Researcher: The starting design is a 79-residue minibinder against a DUF1311 domain-containing protein from Erythrobacteraceae.

Target: MTILTSSLLMIAAAGSPSAACADPTTQADMNRCAGLDYEAADAELNRQWRITNDYMKAADASSRGMRGRTYAAVLLDAQRAWLKYRDTHCVSAGYQARGGSMQPMLVSMCRTRLTQERIEQLKQLTREGG

Starting binder: NEDEKDEREIKFYLLFVKILLKEVFTKKHKLRMLNFLIKNFKKLIKKMKKKGDKEIAKKLKKVVKELKKMLKKVKKEKD

Backbone model:
């Protein structure tokens, strides 16, 4: 009776990470789940960056006669500036809970939002023939 | 007095939650945060009732009611 119940509880407690993040119960869980969301968004950003960067390099190959900076060089400058903005801005946003247990969650949620918005911006550059 | 202090603390807390929901979070994170807060306040209400602290439990129920209103509003947001 209790042995079977205890075994089921131990299996449920070790359940899938998505179940734990569907209904987190502690602030530590909230912090961890926001961090996982950021890692997933950042990985997706890296994938989209390669697509958009390759697109810009192809545009450069088709425009060798044009004066000025290349499509890829201008985009790379923008990406580097954006990365610096994401990191510094989200630290500032996390200061709404500065010194508290909620602070890491706010930083990760901010970074997730900005990263998802940037992914869409990068996708748009390949949609419009740009 | 204590009632006025409690009502000011509740008002300030709810304002802080509204600011966070507006400035920082995706819809997914807004929903996760609100569900988390509601669940924890419900646990606290049960604890206060067991202690016989009916006045505090009643004030915390007001907090839960307001968080549930925010949750309904967020659910209606795009995506």
């Amino acid at each position: 009776m209790t042995i079977l119940t205890s075994s089921l509880l131990m299996i449920a407690a070790a359940g899938s990470p998505s179940a734990a993040c569907a209904d987190p119960t502690t602030q530590a869980d909230m912090n961890r789940c926001a961090g996982l969301d950021y890692e997933a968004a950042d990985a997706e950003l890296n994938r989209q960056w390669r697509i958009t960067n390759d697109y810009m390099k192809a545009a450069d190959a088709s425009s060798r006669g044009m004066r000025g900076r290349t499509y890829a060089a201008v985009l790379l400058d923008a990406q580097r500036a954006w990365l610096k903005y994401r990191d510094t801005h989200c630290v500032s946003a996390g200061y709404q809970a500065r010194g508290g247990s909620m602070q890491p969650m706010l930083v990760s949620m901010c970074r997730t939002r900005l990263t998802q918005e940037r992914i869409e911006q990068l996708k748009q550059l390949t949609r419009e023939g740009g | 007095n204590e009632d006025e202090k409690d009502e000011r603390e509740i008002k300030f807390y709810l304002l802080f939650v509204k600011i966070l929901l507006k400035e920082v979070f995706t819809k997914k994170h807004k929903l996760r945060m609100l569900n988390f807060l509601i669940k924890n306040f419900k646990k606290l209400i049960k604890k206060m009732k067991k202690k016989g602290d009916k006045e505090i439990a009643k004030k915390l129920k007001k907090v839960v009611k307001e968080l549930k209103k925010m949750l309904k509003k967020v659910k209606k947001e795009k995506d």

How does it sit?

Modeller: All structures and binding outcomes here are computed predictions, not assay measurements. The binder uses two helices and the loop between them. On its first helix, F16 and L20 touch target Q96, and L20 also meets L106. Its loop lies along target L106, M109, C110 and R113. On its second helix, K28, H29 and R32 gather around target D37, F36 rests on target T25, T26 and M30, and K39 pairs with target D23.

Researcher: Binder V24, in the loop, touches target C110. Does V24F make this a weaker binder?

Modeller: Not weaker, just about equivalent in the prediction. The ring lies against target A93 and Q96 instead, apparently trading one contact for others of similar value. The starting design remains the current lead.

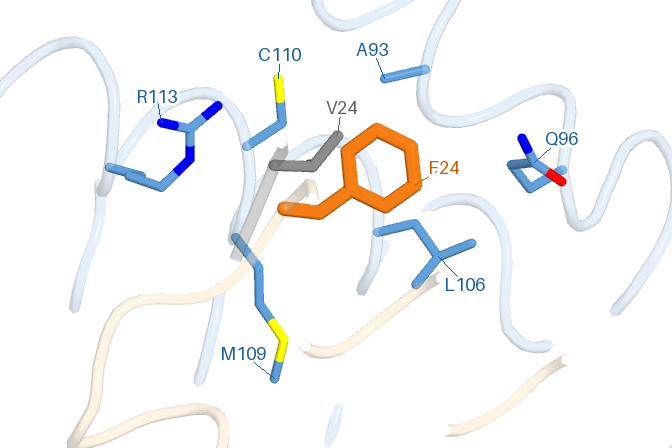
V24F near target A93, Q96 and C110, with the old side chain gray, the new one orange and target residues blue. These views use one predicted model apiece and draw its polar contacts as dashes; a bond that most other predictions lack is treated as absent in the text.

Researcher: Binder E23, also in the loop, has a backbone hydrogen bond to target R113. Is E23T likely to gain or lose affinity?

Modeller: Neither; predicted affinity holds, and the mutation is not kept. Threonine only grazes target Q96 and R113, which suggests the glutamate contributes little.

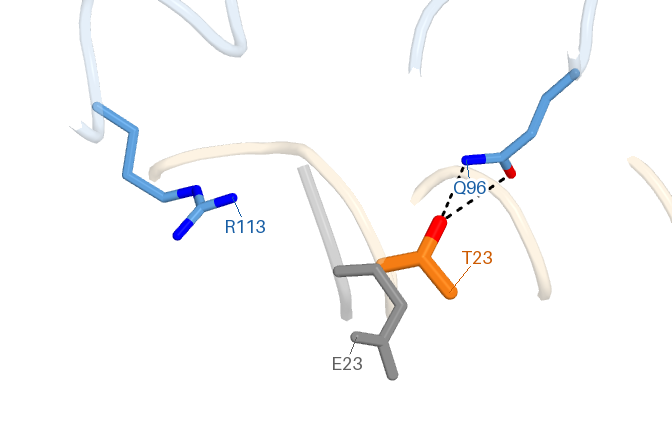
E23T with target Q96 and R113.

Researcher: Binder F36 rests on target T25, T26 and M30. Good or bad for binding: F36L?

Modeller: Very bad, by the prediction. The variant has no reliable placement on the target, so there are no new contacts to read. Leucine is still hydrophobic, so this patch probably needs the ring's broad, flat face.

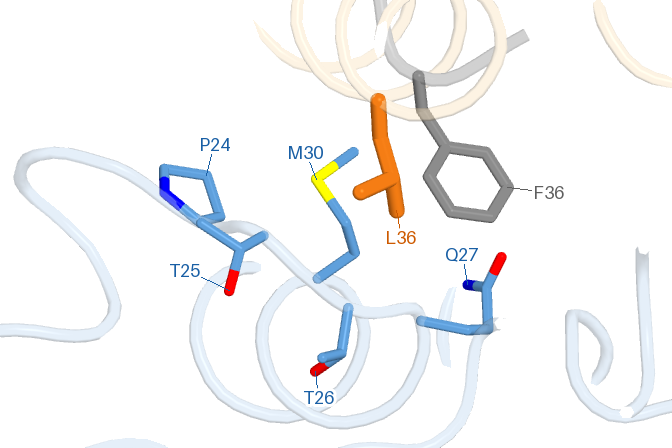
F36L with target T25, T26 and M30.

Researcher: Binder R32 lies against target P24 and M30 and forms a salt bridge with D37. Is R32I, together with F36T, likely to be harmful?

Modeller: Yes, it is predicted to be severely harmful, again with no dependable pose. Losing the F36 ring could be enough to explain that, so isoleucine's share is unknown.

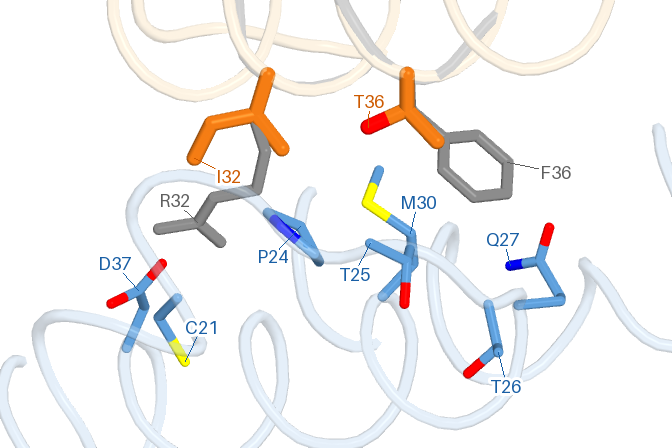
R32I and F36T overlaid on the earlier pose, with target P24, T25, T26, M30 and D37.

Researcher: Binder F25, in the loop, covers target L106 and M109. Is F25Q worth synthesizing for tighter binding?

Modeller: No, it is predicted to bind worse. Glutamine turns to hydrogen-bond with target R113. Binder E23 loses its bond to R113 and touches target Q96, while binder F16 and L20 leave Q96. The new polar contact seems not to repay those losses.

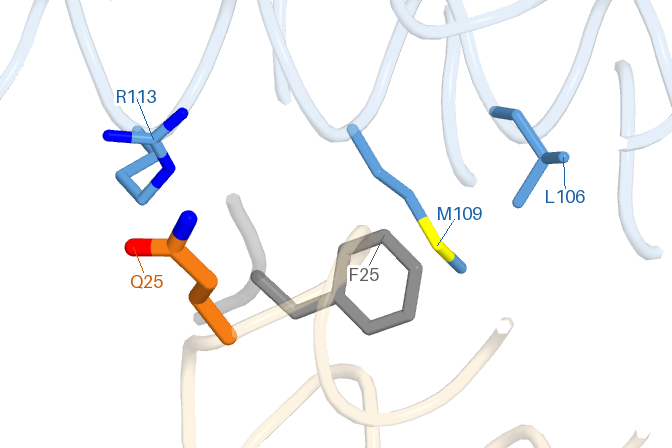
F25Q with target L106, M109 and R113.

Researcher: Does F25E, replacing that same ring on target L106 and M109, weaken binding?

Modeller: Yes, the prediction is a weaker binder. Glutamate forms a salt bridge with target R113 but sits near the like-charged E117, and the same contacts of binder F16, L20 and E23 disappear. A long polar side chain here appears to pull the loop toward R113 at its neighbours' expense.

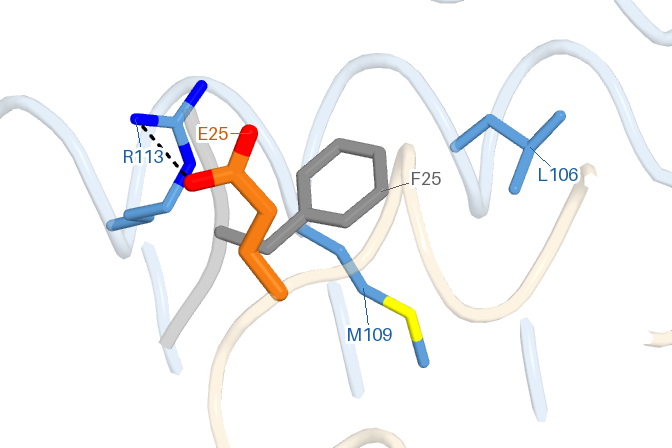
F25E with target L106, M109 and R113.

Researcher: Binder K28 and R32 both form salt bridges with target D37, and R32 also leans on target P24 and M30. Would K28E with R32K gain or lose affinity?

Modeller: It is expected to lose a great deal, and no credible pose emerges. Placing a negative charge beside D37 is a plausible cause, though the two mutations cannot be separated.

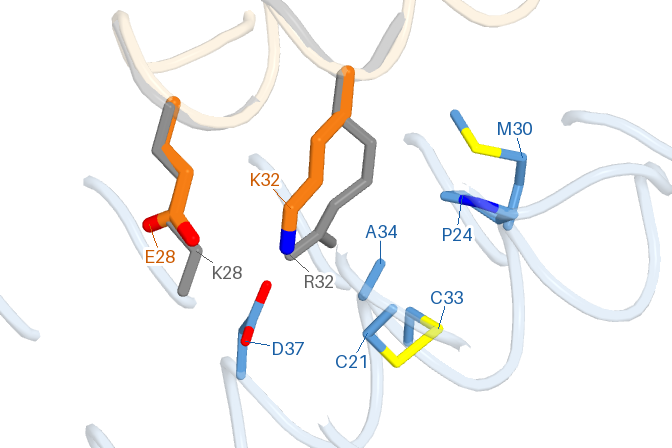
K28E and R32K overlaid on the earlier pose, with target P24, M30 and D37.

Researcher: In the binder's loop, F25 covers target L106 and M109, and T26 touches R113. Good or bad: F25A with T26I?

Modeller: Good, as modelled, and this variant becomes the current lead. Alanine only brushes target R113, while isoleucine packs against T112 and R113. The binder shifts: its F16 and L20 leave target Q96, L20 also leaves L106, F12 reaches Q27 and M102, and L15 reaches M102. Removing the ring may let the first helix reseat while isoleucine holds the loop, but neither mutation earns the credit alone.

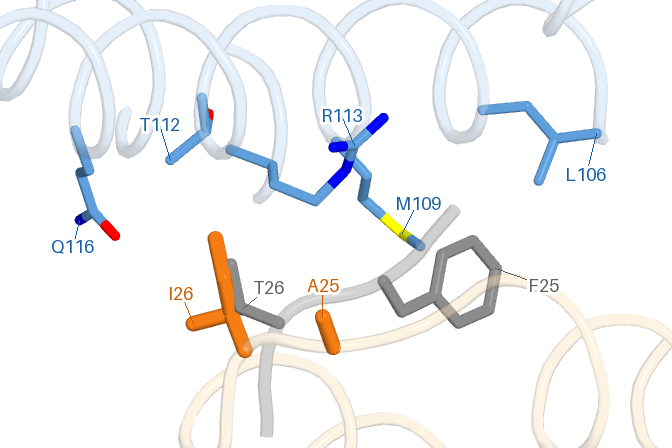
F25A and T26I with target L106, M109, T112 and R113.

Researcher: In this pose, binder F16 presses on target M30, M102 and M105. Is F16M likely to be harmful?

Modeller: No, it is predicted to be strongly beneficial, and joins the current lead. Methionine touches only target M102, while binder L15 gains target A97 and binder E23 stops packing against Q96. The contacts alone don't explain so large a gain; perhaps a flexible chain lets the helix settle where the ring crowded it.

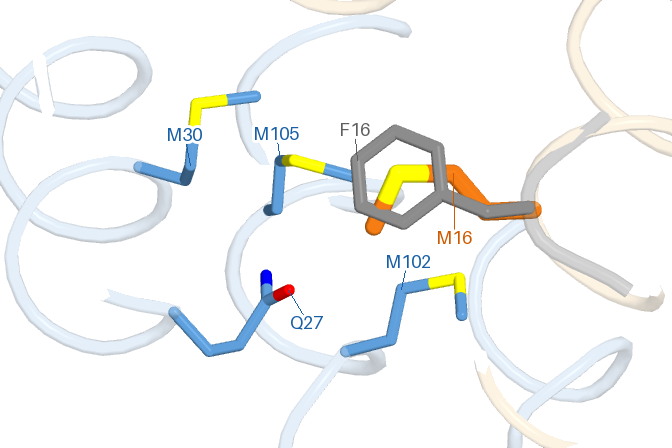
F16M with target M30, M102 and M105.

Researcher: Binder V24 now touches target M109. Is V24P worth synthesizing?

Modeller: Yes, predicted binding improves, so it is carried forward. Proline rests against target R113. Binder I26 moves from target T112 to Q116, and binder K28 and H29 pack against D37. Proline restricts the backbone, which may hold the loop in a shape that seats the second helix.

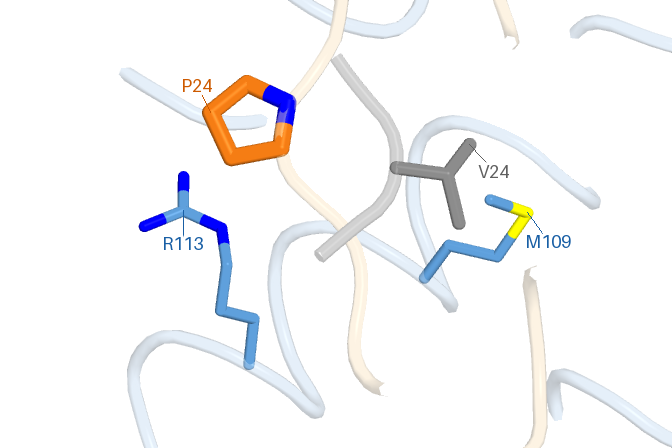
V24P with target M109 and R113.

Researcher: Binder A25 grazes target M109 and R113, and binder M33, on the second helix, touches M109. Does A25K with M33L weaken binding?

Modeller: Yes, it is modelled as weaker. Lysine lies against target R113, and leucine contacts M30, M105 and M109. Binder P24 slips from R113 to M109, I26 returns from Q116 to T112, and K28 packs less against D37. Another long polar residue at position 25 may be disturbing the loop, but leucine could share the blame.

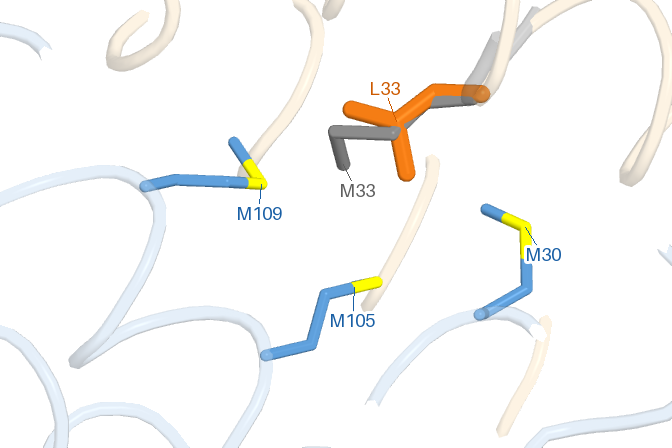
M33L with target M30, M105 and M109.

Researcher: Binder L15 touches target A97 and M102, and binder E23 now hydrogen-bonds to Q96. Would L15M with E23L gain or lose affinity?

Modeller: Neither, in the prediction, so the current lead stands. Methionine only skims A97 and M102, leucine finds target M109, and binder K39 loses a hydrogen bond to the backbone of target P24. Small gains and losses may cancel.

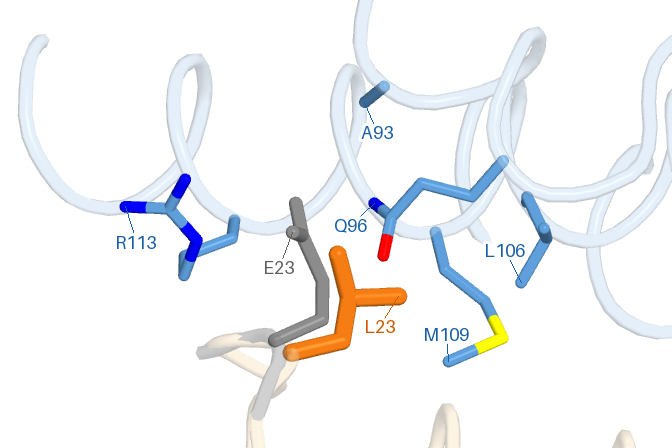
E23L with target Q96 and M109.

Researcher: Binder I26 sits against target R113 and Q116. Good or bad: I26F?

Modeller: Predicted to be very bad. The ring keeps both contacts and adds target T112, yet binder K28 and H29 no longer pack against D37. The added bulk probably nudges the start of the second helix away.

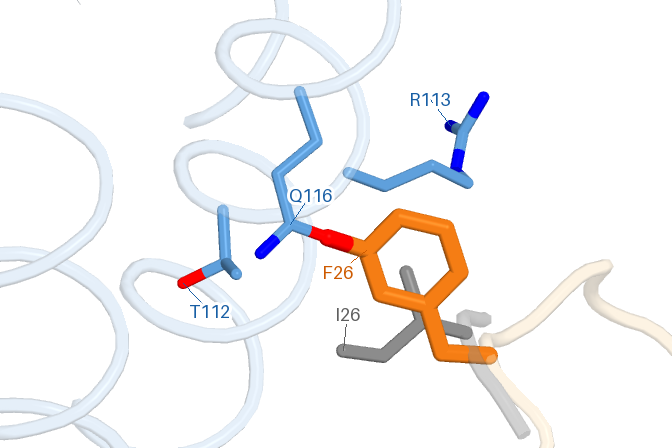
I26F with target T112, R113 and Q116.

Researcher: Is I26R, at that same spot against target R113 and Q116, likely to be harmful?

Modeller: Yes, the expected loss is large. Arginine reaches both residues, but the same packing against D37 goes. Its charge may sit poorly beside R113, though the parallel with phenylalanine points more to size or shape.

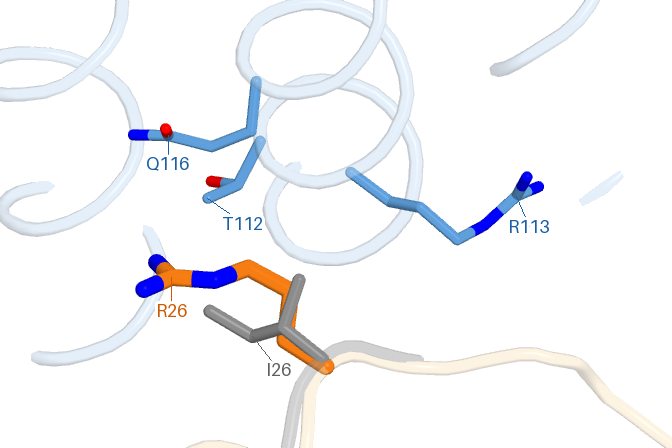
I26R with target T112, R113 and Q116.

Researcher: On the binder's first helix, M16 touches target M102, and I19 touches Q96 and L106. Is M16L with I19T worth synthesizing?

Modeller: No, it is expected to bind worse. Leucine keeps M102, threonine keeps only L106, and binder K39 loses its bond to target P24. Reduced hydrophobic cover at 19 or a less adaptable chain at 16 could be responsible.

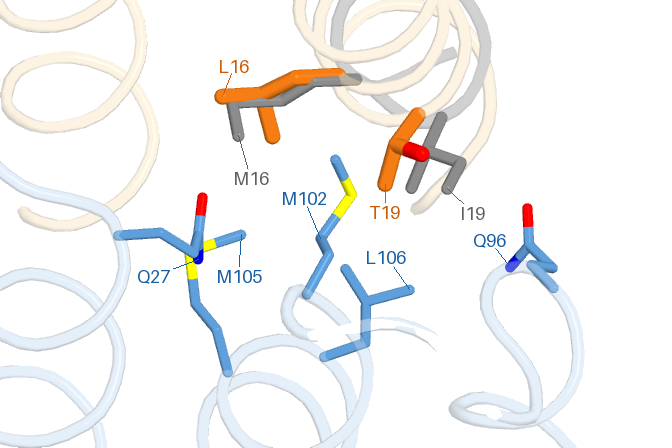
M16L and I19T with target Q96, M102 and L106.

Researcher: Binder F12 touches target Q27 and M102. Binder R32 lies on target P24, M30 and C33 and pairs with D37. Does F12H with R32M weaken binding?

Modeller: No, predicted binding is about equivalent, and neither is kept. Histidine retains both contacts and hydrogen-bonds to Q27. Methionine retains target P24 and M30 but gives up C33 and the salt bridge. Binder E23 replaces I19 in packing against target Q96, and K39 loses its backbone contact. Arginine's charge thus seems dispensable, at least in this pairing, perhaps because binder K28 and H29 still serve D37.

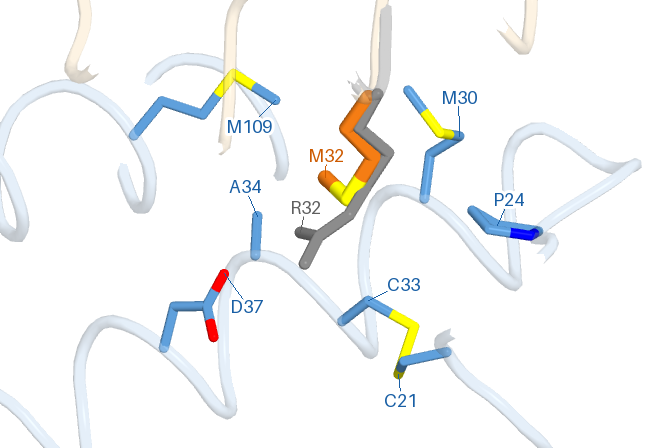
R32M with target P24, M30, C33 and D37.

Researcher: Would E23Q, changing the binder residue that hydrogen-bonds to target Q96, gain or lose affinity?

Modeller: Computed affinity stays about level, leaving the current lead in place. Glutamine also bonds to Q96, so the negative charge appears unnecessary.

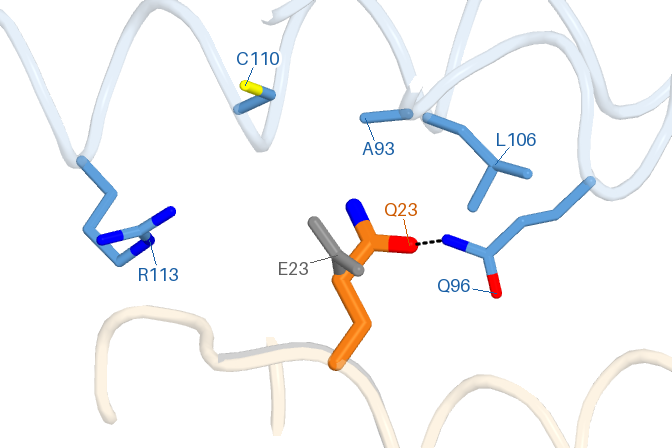
E23Q with target Q96 and R113.

Researcher: Binder F12 rests on target Q27 and M102, and E23 bonds to Q96. Good or bad: F12H with E23T?

Modeller: Neither, as predicted, and the pair is not adopted. Histidine again keeps the packing and bonds to Q27, while threonine takes over the bond to Q96. Each seems an adequate stand-in.

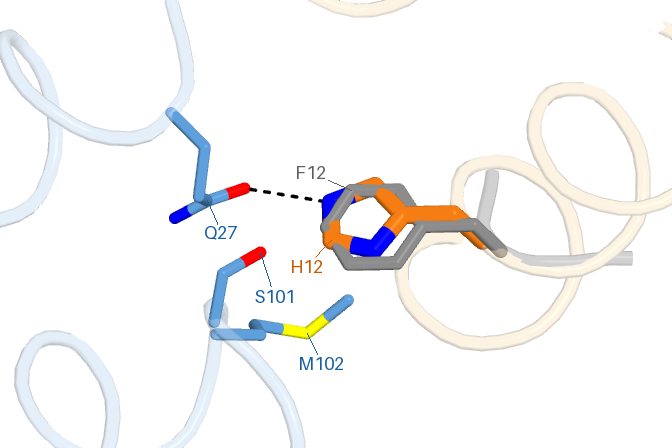
F12H with target Q27 and M102.

Researcher: Binder K22, at the end of the first helix, only just reaches target Q96. Is K22G likely to be harmful?

Modeller: No, it is predicted to be neutral, and the current lead is unchanged. Glycine makes no lasting target contact, and the lysine probably had little to offer.

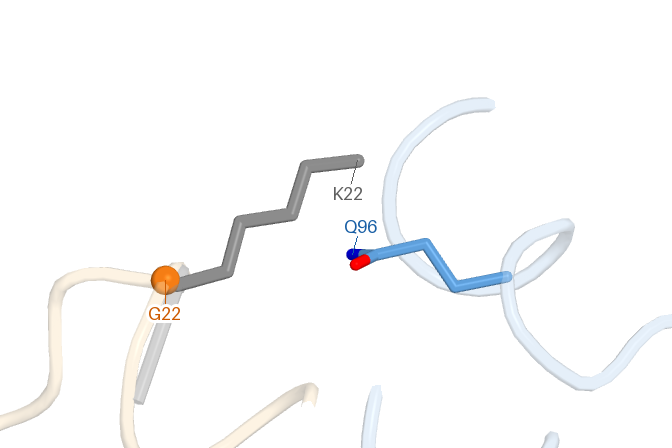
K22G with target Q96.

Researcher: Which design is best overall, and what does this target want?

Modeller: The best carries F16M, V24P, F25A and T26I. It is predicted to bind far better than the start, with a confidently modelled interface.

Final binder: NEDEKDEREIKFYLLMVKILLKEPAIKKHKLRMLNFLIKNFKKLIKKMKKKGDKEIAKKLKKVVKELKKMLKKVKKEKD

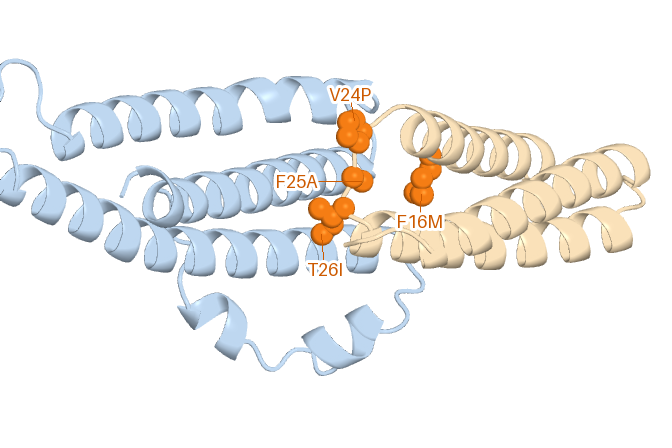
The final complex, with the target pale blue, the binder pale orange and the mutated side chains as orange spheres.

Modeller: On the binder's first helix, the predictions favor hydrophobic cover for target A97, M102 and L106, supplied by L15, I19 and a flexible methionine rather than phenylalanine at 16. Position 12 appears to accept either phenylalanine or histidine against target Q27 and M102.

In the loop, they favor proline at 24, and alanine at 25 paired with isoleucine at 26, beside target R113 and Q116. Avoid long polar residues at 25, and phenylalanine or arginine at 26. Positions 22 and 23 look permissive.

On the second helix, they favor keeping the F36 ring on target T25, T26 and M30, with K28 and H29 at target D37 and a long side chain at 32 across target P24 and M30. An acidic residue at 28 looks risky, although it appears only in a double mutation. Above all, extra contacts at one position seem to be a poor trade when they loosen the binder's packing around D37.